# Minibinder design against a Flavobacterium lumazine-binding protein

Gripping a surface rich in charged side chains is a chemical problem: those groups are already well solvated, and a binder must repay the cost of displacing their water. This site on a lumazine-binding protein from Flavobacterium, possibly a single domain of it, mixes such groups with a few hydrophobic ones. All structures and outcomes here are computed, and none has been checked by experiment.

Target sequence: MRHTVLILLLIALTSFNSNRNEDEQKIVQKCFDLKRVMNFFQEKQIIILDNGKVSPKIKISINGQEVAFMTEKELTAKGIKAFIVFHKFDIKKDLASVYFRLDSEGMGAEIELEKQKSDWKVISEKVYEN

Starting binder, 88 residues: QPLQLTPAEERELRILLRNRRRLRRGGGGGGEDAFTLNPVIITDNDNEDNSNPYYPPRRFASQQEAEERLQRIFERFLRRARERQAAA

Predicted complex (target, then binder):
């Protein structure tokens, strides 16, 4: 009884964490598949501010380079000016709503996604710059 | 090989040209508000419209800085349009 309940709890906790990180990884990958977004990076590595909106444990490779997560302190110490800031990253069942900026280029992106058969599809994208 | 713009790209270009005209007039006015750029919405080739959220105008410290920024935005617009046409 106790052994079985403990095992089920462990499985549930492990499954729960794995599913969220997988969803975050897939959603971020889809955001960076968008040509309108990628036109701002050319062949440069994508750097994301670690501000708690997206797990820094996700692993994504874009343009042959891993996406890097950095704290504000690390960005300042390295003199990095070009980085993505996620301001919104909401996942509710099969819907995701994402807003991020690349302030060095004056770019903002508002992206809506829908989960279809365990994968995510962009259903709305609005990219702007000034 | 002349560049032919899609309707969405024509809308983007009109916004860029309005920004340029506003900069040229405002630069003669002497106010710091004259050095602002209205956002350019980068649309896809579908039925995208701009009836939804706006992004506030961006203010620059000088006309030169605003013009340099607008030139970079224009160059990025041209690159996207050329790449789209070459892929077709």
């Amino acid at each position: 009884m106790r052994h079985t309940v403990l095992i089920l709890l462990l499985i549930a906790l492990t499954s729960f964490n794995s599913n969220r990180n997988e969803d975050e990884q897939k959603i971020v990958q889809k955001c960076f598949d968008l040509k309108r977004v990628m036109n701002f990076f050319q062949e440069k590595q994508i750097i994301i501010l670690d501000n708690g909106k997206v797990s820094p444990k996700i692993k994504i490779s874009i343009n042959g380079q891993e996406v890097a997560f950095m704290t504000e302190k690390e960005l300042t110490a390295k003199g990095i000016k070009a980085f993505i800031v996620f301001h919104k990253f909401d996942i509710k069942k099969d819907l995701a709503s994402v807003y991020f900026r690349l302030d060095s280029e004056g770019m903002g992106a508002e992206i809506e996604l829908e989960k279809q058969k365990s994968d995510w599809k962009v259903i709305s994208e609005k990219v702007y710059e000034n | 090989q002349p560049l032919q713009l899609t309707p969405a790209e024509e809308r983007e270009l009109r916004i860029l040209l309005r920004n340029r005209r506003r900069l040229r007039r405002g630069g003669g006015g002497g106010g710091e508000d004259a050095f602002t750029l209205n956002p350019v919405i980068i649309t896809d080739n579908d039925n995208e419209d701009n009836s939804n959220p706006y992004y506030p105008p961006r203010r620059f410290a000088s006309q030169q800085e605003a013009e340099e920024r607008l030139q970079r935005i224009f160059e990025r617009f041209l690159r996207r349009a050329r790449e789209r046409q070459a892929a077709a």

Each mutant carries substitutions in the binder and is compared with the template, the best design up to that point.

## 1. P39E+I42W

The binder's Pro39, in a loop, grazes target Glu129 and Asn130. Its Ile42, on the strand, lies against target Arg36, Phe40, Val127 and Glu129, with backbone hydrogen bonding to Val127.

The mutant comes out far behind in the prediction and has no reliable pose. Glutamate might repel target Glu129, or tryptophan might crowd the strand, but the effects cannot be separated.

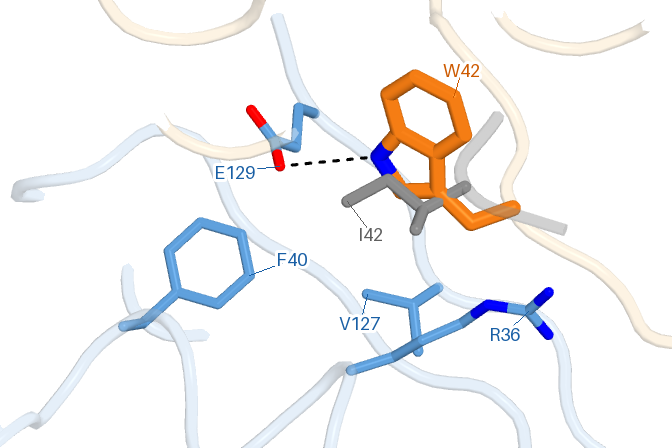
I42W near target Arg36, Phe40, Val127 and Glu129, with the old side chain gray, the new one orange and target residues blue. Dashes in these pictures mark polar contacts in a single prediction; the discussion ignores those that don't recur across predictions.

## 2. E48D+R69F

Binder loop residue Glu48 only brushes target Glu125 and Lys126. Arg69, on the binder's second helix, rests against target Glu105 and Asn130, hydrogen-bonds to their backbones and forms a salt bridge with Glu105.

The prediction puts this pair far behind, without a dependable placement. An aromatic ring may fit this polar spot poorly, though the shortened acid at 48 could contribute.

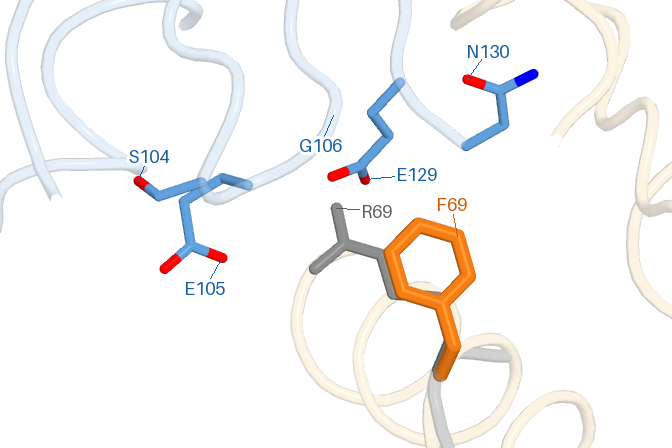
R69F overlaid on the earlier pose, near target Glu105, Glu129 and Asn130.

## 3. P39K

Lysine replaces the binder's Pro39, which makes glancing contact with target Glu129 and Asn130.

This mutant falls behind, and the model cannot place it with confidence. Since both glutamate and lysine appear here in unsuccessful mutants, charge may matter less than proline's ring, which restricts the backbone just before the strand.

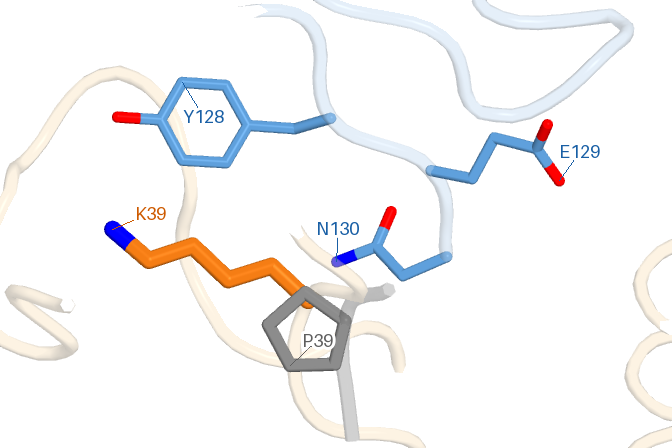
P39K beside target Tyr128, Glu129 and Asn130.

## 4. E48A+R69E

Alanine replaces the binder's Glu48, at the fringe of target Glu125 and Lys126. Glutamate reverses the charge of binder Arg69, which engages target Glu105 and Asn130.

The result is behind the template, with no trustworthy pose. Repulsion from Glu105 is plausible, but the alanine's share is unknown.

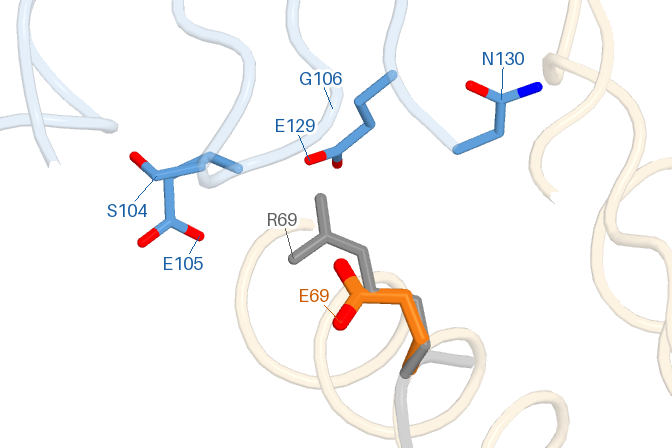
R69E superimposed on the earlier pose, near target Glu105, Glu129 and Asn130.

## 5. P57H+R69G

The binder's loop residue Pro57 lightly touches target Asn130, while its Arg69 bonds to both that residue and Glu105.

Together the substitutions come out far behind, and no convincing complex forms in the model. Losing proline could loosen the loop, and glycine could weaken the helix. Neither is tested alone.

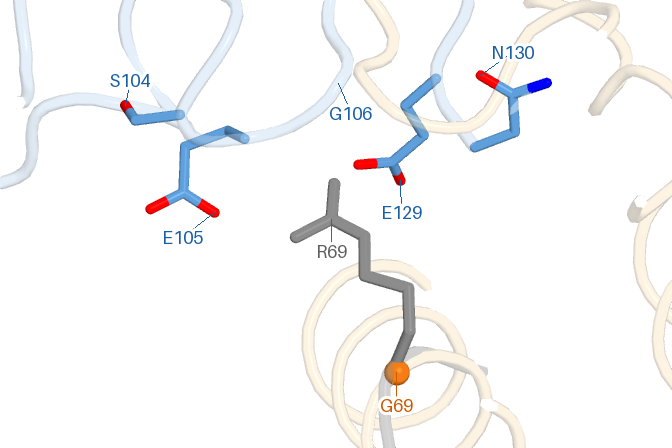
R69G laid over the earlier pose, near target Glu105, Glu129 and Asn130.

## 6. Y55P

Tyr55, in a binder loop, leans on target Tyr128.

The mutant comes out ahead in the prediction and becomes the template. Proline keeps the Tyr128 contact. Binder Pro53 gains a backbone hydrogen bond to target Lys126, and binder Ile42 and Glu48 make new polar contacts with target Arg36. Binder Asp44 no longer sits close to the like charge of target Glu125.

A stiffer loop may seat the binder better, even though its Arg58 loses a hydrogen bond to target Asn130 and its Arg69 loses the Glu105 salt bridge.

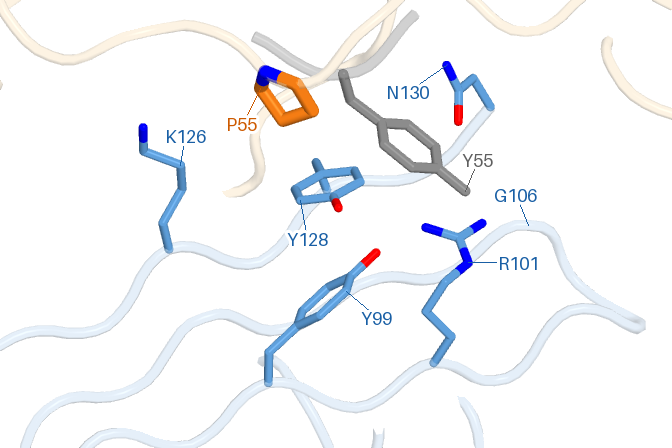
Y55P with target residues including Lys126, Tyr128 and Asn130.

## 7. G28A+T43V

Binder Gly28 lies in a loop with no lasting target contact. Thr43, on the binder's strand, now only skims target Arg36.

This pair moves ahead, and both substitutions join Y55P in the template. Ala28 makes no steady contact either. Val43 nestles against target Arg36, Glu125, Lys126 and Val127, pairing backbones with Val127. Binder Asn45 pairs with target Glu125, binder Ile42 reaches Tyr128 and binder Asp44 meets Lys126, while the salt bridges to target Arg36 disappear.

Swapping threonine's hydroxyl for a methyl probably encourages a longer sheet between the chains, although Ala28 may also help.

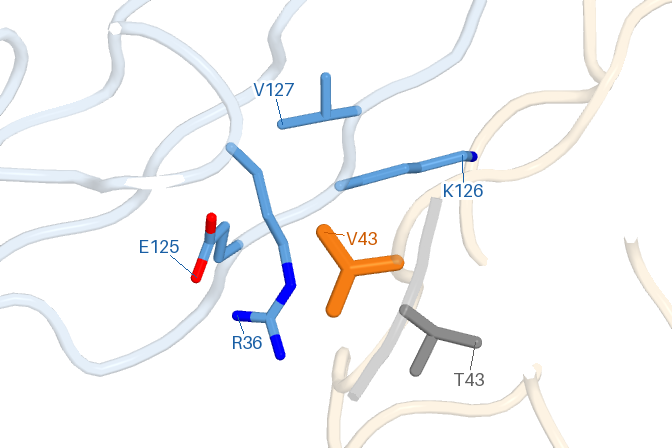
T43V among target Arg36, Glu125, Lys126 and Val127.

## 8. R76V

Arg76, on the binder's second helix, forms salt bridges with target Glu105 and Glu129. It also lies against target Phe40 and Glu105 and has a backbone hydrogen bond with target Asn39.

Valine leaves the design far behind. It holds no steady contact, the pose shifts, and binder Ile42 comes away from target Arg36, Phe40 and Val127. Arginine's reach and positive charge likely anchor the helix between the acids.

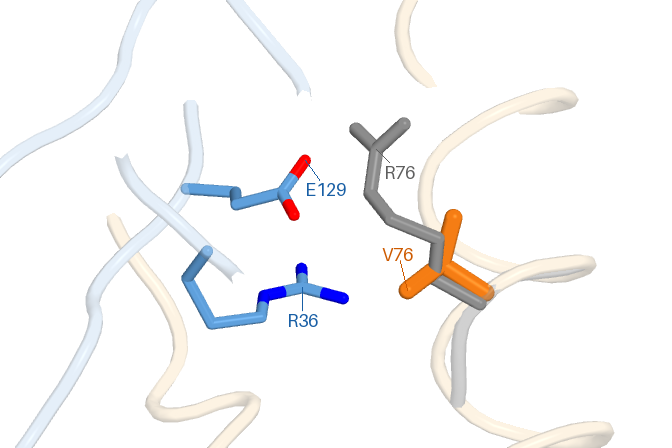
R76V with the old binder laid onto the new pose, near target Arg36 and Glu129.

## 9. I73Y

The binder's Ile73 projects from the same helix onto target Glu129.

In the prediction, this mutant trails by a wide margin. Tyrosine keeps that contact, adds one with target Asn130 and hydrogen-bonds to its backbone. Binder Arg69 loses contacts with target Glu105 and Asn130, and binder Val43 leaves target Lys126. Binder Arg58 bonds to the backbone of target Asp103 but nears the like-charged Arg101. The larger ring may disturb its neighbors, though these contacts do not clearly explain so large a drop.

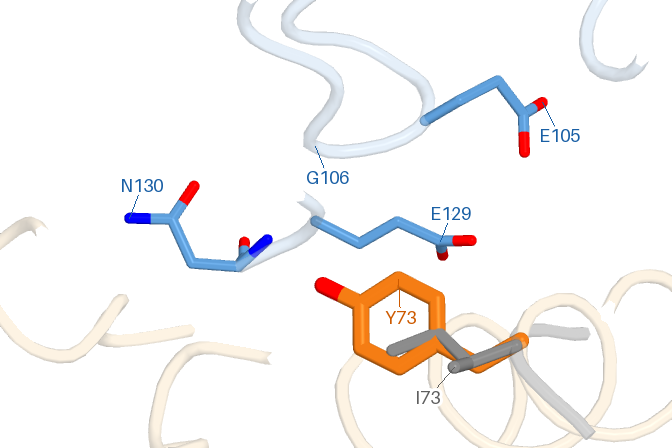
I73Y near target Glu105, Gly106, Glu129 and Asn130.

## 10. V40N+R69K

The binder's Val40 pairs its backbone with target Glu129. Its Arg69 hydrogen-bonds to the backbones of target Ser104, Glu105 and Asn130.

The mutant lands far behind, with no credible pose. Asparagine is a poorer strand former than valine, and lysine keeps arginine's charge but not its shape. Either change could be responsible.

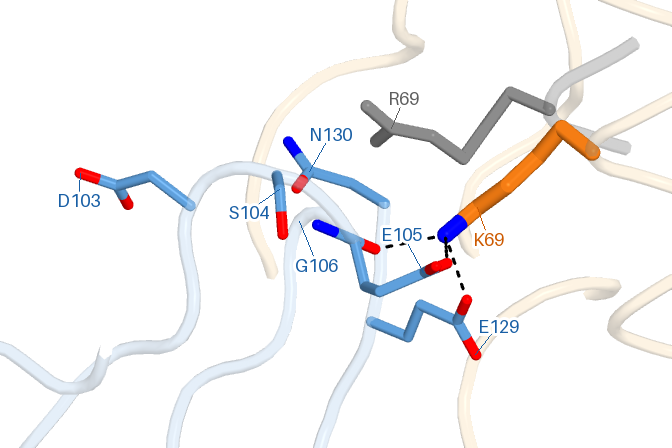
R69K near target Ser104, Glu105 and Asn130.

## 11. V43M

Binder Val43 sits among target Arg36, Glu125, Lys126 and Val127, its backbone paired with Val127.

Methionine comes out behind. The pairing and most of the packing survive, but the Lys126 contact goes. A long, flexible side chain may support the strand less well than compact, branched valine.

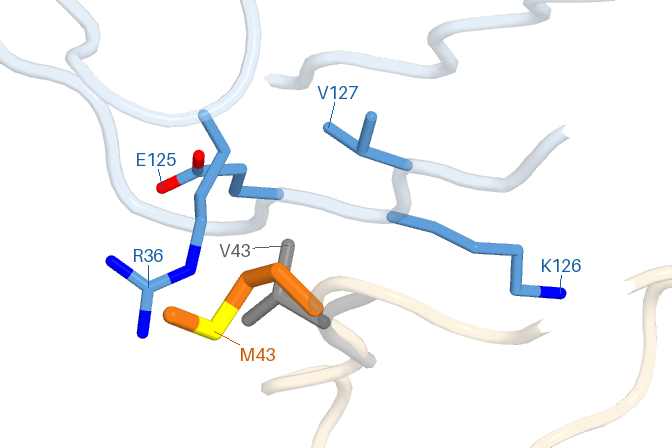
V43M beside target Arg36, Glu125, Lys126 and Val127.

## 12. R79Q

Farther along the binder's helix, Arg79 hydrogen-bonds to target Asn39 and Gln42 and rests on the latter.

The template stays ahead of this mutant. Gln79 finds no stable partner, and binder Arg80 slips off target Asn39. Binder Val43 also loses target Lys126, while binder Ile73 gains Asn130. Glutamine is probably too short to maintain arginine's bonds in this pose.

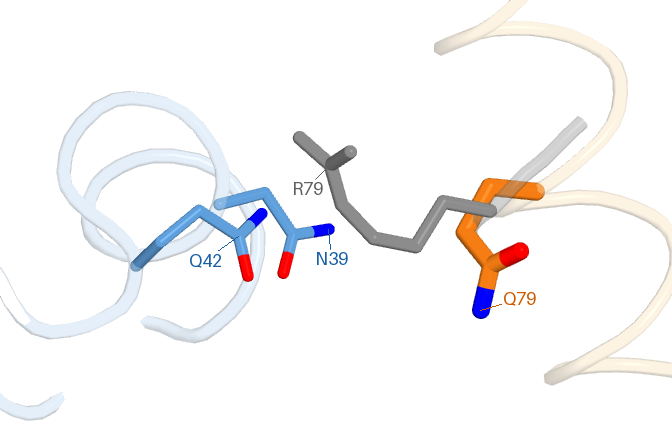
R79Q near target Asn39 and Gln42.

## 13. R58G

Arg58, in a binder loop, lies against target Asn130.

Glycine comes out far behind in the prediction, and the pose becomes uncertain. That modest contact hardly accounts for such a loss, so added loop flexibility may be involved.

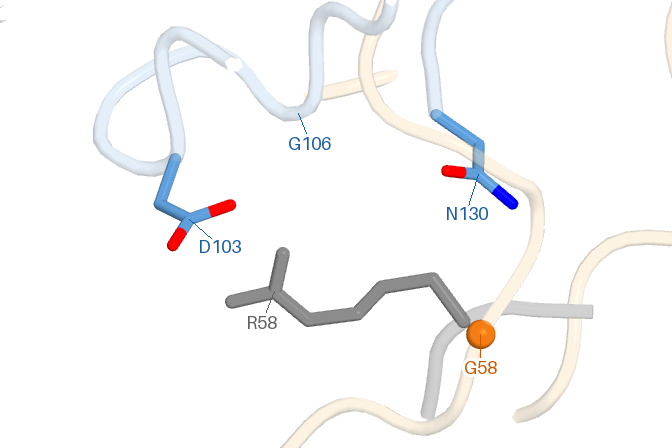
R58G overlaid on the earlier pose, near target Asp103, Gly106 and Asn130.

## 14. V43A

Alanine trims the binder's Val43, which contacts target Arg36 and the stretch from Glu125 to Val127.

This mutant finishes behind. Like methionine, alanine keeps the backbone pairing and the packing except at Lys126. Binder Ile42 gains a backbone hydrogen bond to target Arg36, and binder Ile73 reaches target Asn130. Those gains apparently do not offset a smaller side chain with less preference for strands.

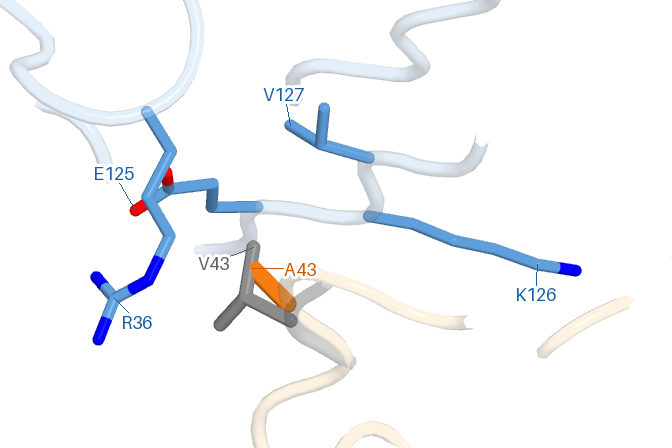
V43A with target Arg36, Glu125, Lys126 and Val127.

## 15. V43S

Serine puts a hydroxyl at binder position 43, where valine packs against target Arg36 and the strand around Val127.

The prediction places it behind. Ser43 merely grazes Arg36, and the pairing of binder Asn45 with target Glu125 is lost, along with the binder's Ile42 and Asp44 packing on target Tyr128 and Lys126. Binder Asp44 regains its salt bridge to Arg36, and binder Ile73 touches target Asn130. This resembles the threonine arrangement, suggesting that a hydroxyl here discourages the longer sheet.

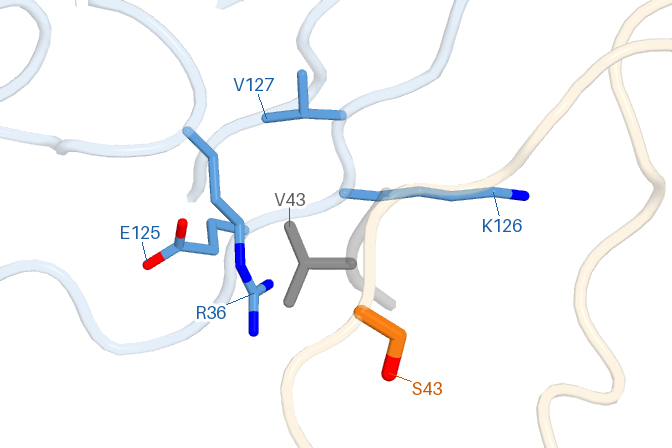
V43S facing target Arg36, Glu125, Lys126 and Val127.

## 16. R69V

The binder's Arg69 rests on target Glu105 and Asn130 and hydrogen-bonds to their backbones and that of Ser104.

The mutant comes out far ahead and becomes the template. Valine only brushes target Asp103 through Gly106 and Asn130. Binder Leu37 now packs against Asn130, and binder Pro53 and Pro55 engage target Lys126. Meanwhile, binder Pro39 leaves Asn130 and binder Ile42 leaves target Arg36 and Phe40.

A compact side chain may let the surrounding loops settle, but the contacts leave the size of the gain unexplained. Arginine is evidently dispensable here. Every earlier replacement came with a second substitution, so none of those setbacks can be pinned on position 69.

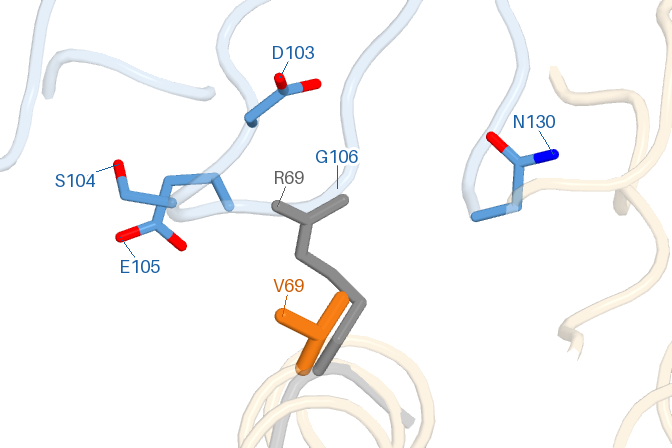
R69V with the old binder laid onto the new pose, near target Asp103 through Gly106 and Asn130.

## The resulting design

The best design carries G28A+T43V+Y55P+R69V. It comes out far ahead of the starting binder and has a confidently predicted interface.

Final sequence: QPLQLTPAEERELRILLRNRRRLRRGGAGGGEDAFTLNPVIIVDNDNEDNSNPYPPPRRFASQQEAEEVLQRIFERFLRRARERQAAA

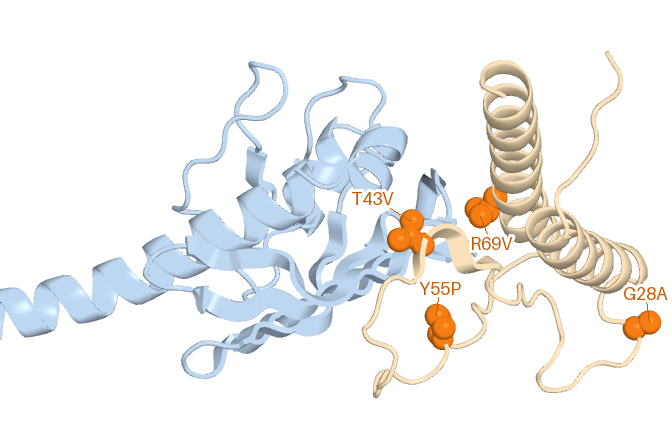
The final complex, with the target pale blue, the binder pale orange and side chains that differ from the start as orange spheres.

## What this target wants

The predictions favor a binder strand that pairs with target Glu125, Val127 and Glu129, here through Val40, Ile42, Val43 and Asn45. Branched hydrophobic side chains appear to suit this strand. At binder position 43, valine does better than methionine, alanine or serine, and hydroxyl-bearing residues go with shorter pairing.

In the binder's loops, the predictions favor proline at 39 and 55, near target Tyr128, and arginine over glycine at 58, which ends up in a salt bridge with target Asp103.

On the binder's helix, they favor arginine at 76, bridging target Glu105 and Glu129, supported by Arg72 and Arg80. Arginine also beats glutamine at 79, although that residue is absent from the final interface. Near target Asn130, compact hydrophobic residues are preferred: valine at binder position 69 and isoleucine at 73.

The changes to avoid are shortening the binder's Arg76, placing tyrosine at 73, and putting flexible residues at 39 or 58. Extra hydrogen bonds alone do not ensure a better predicted interface.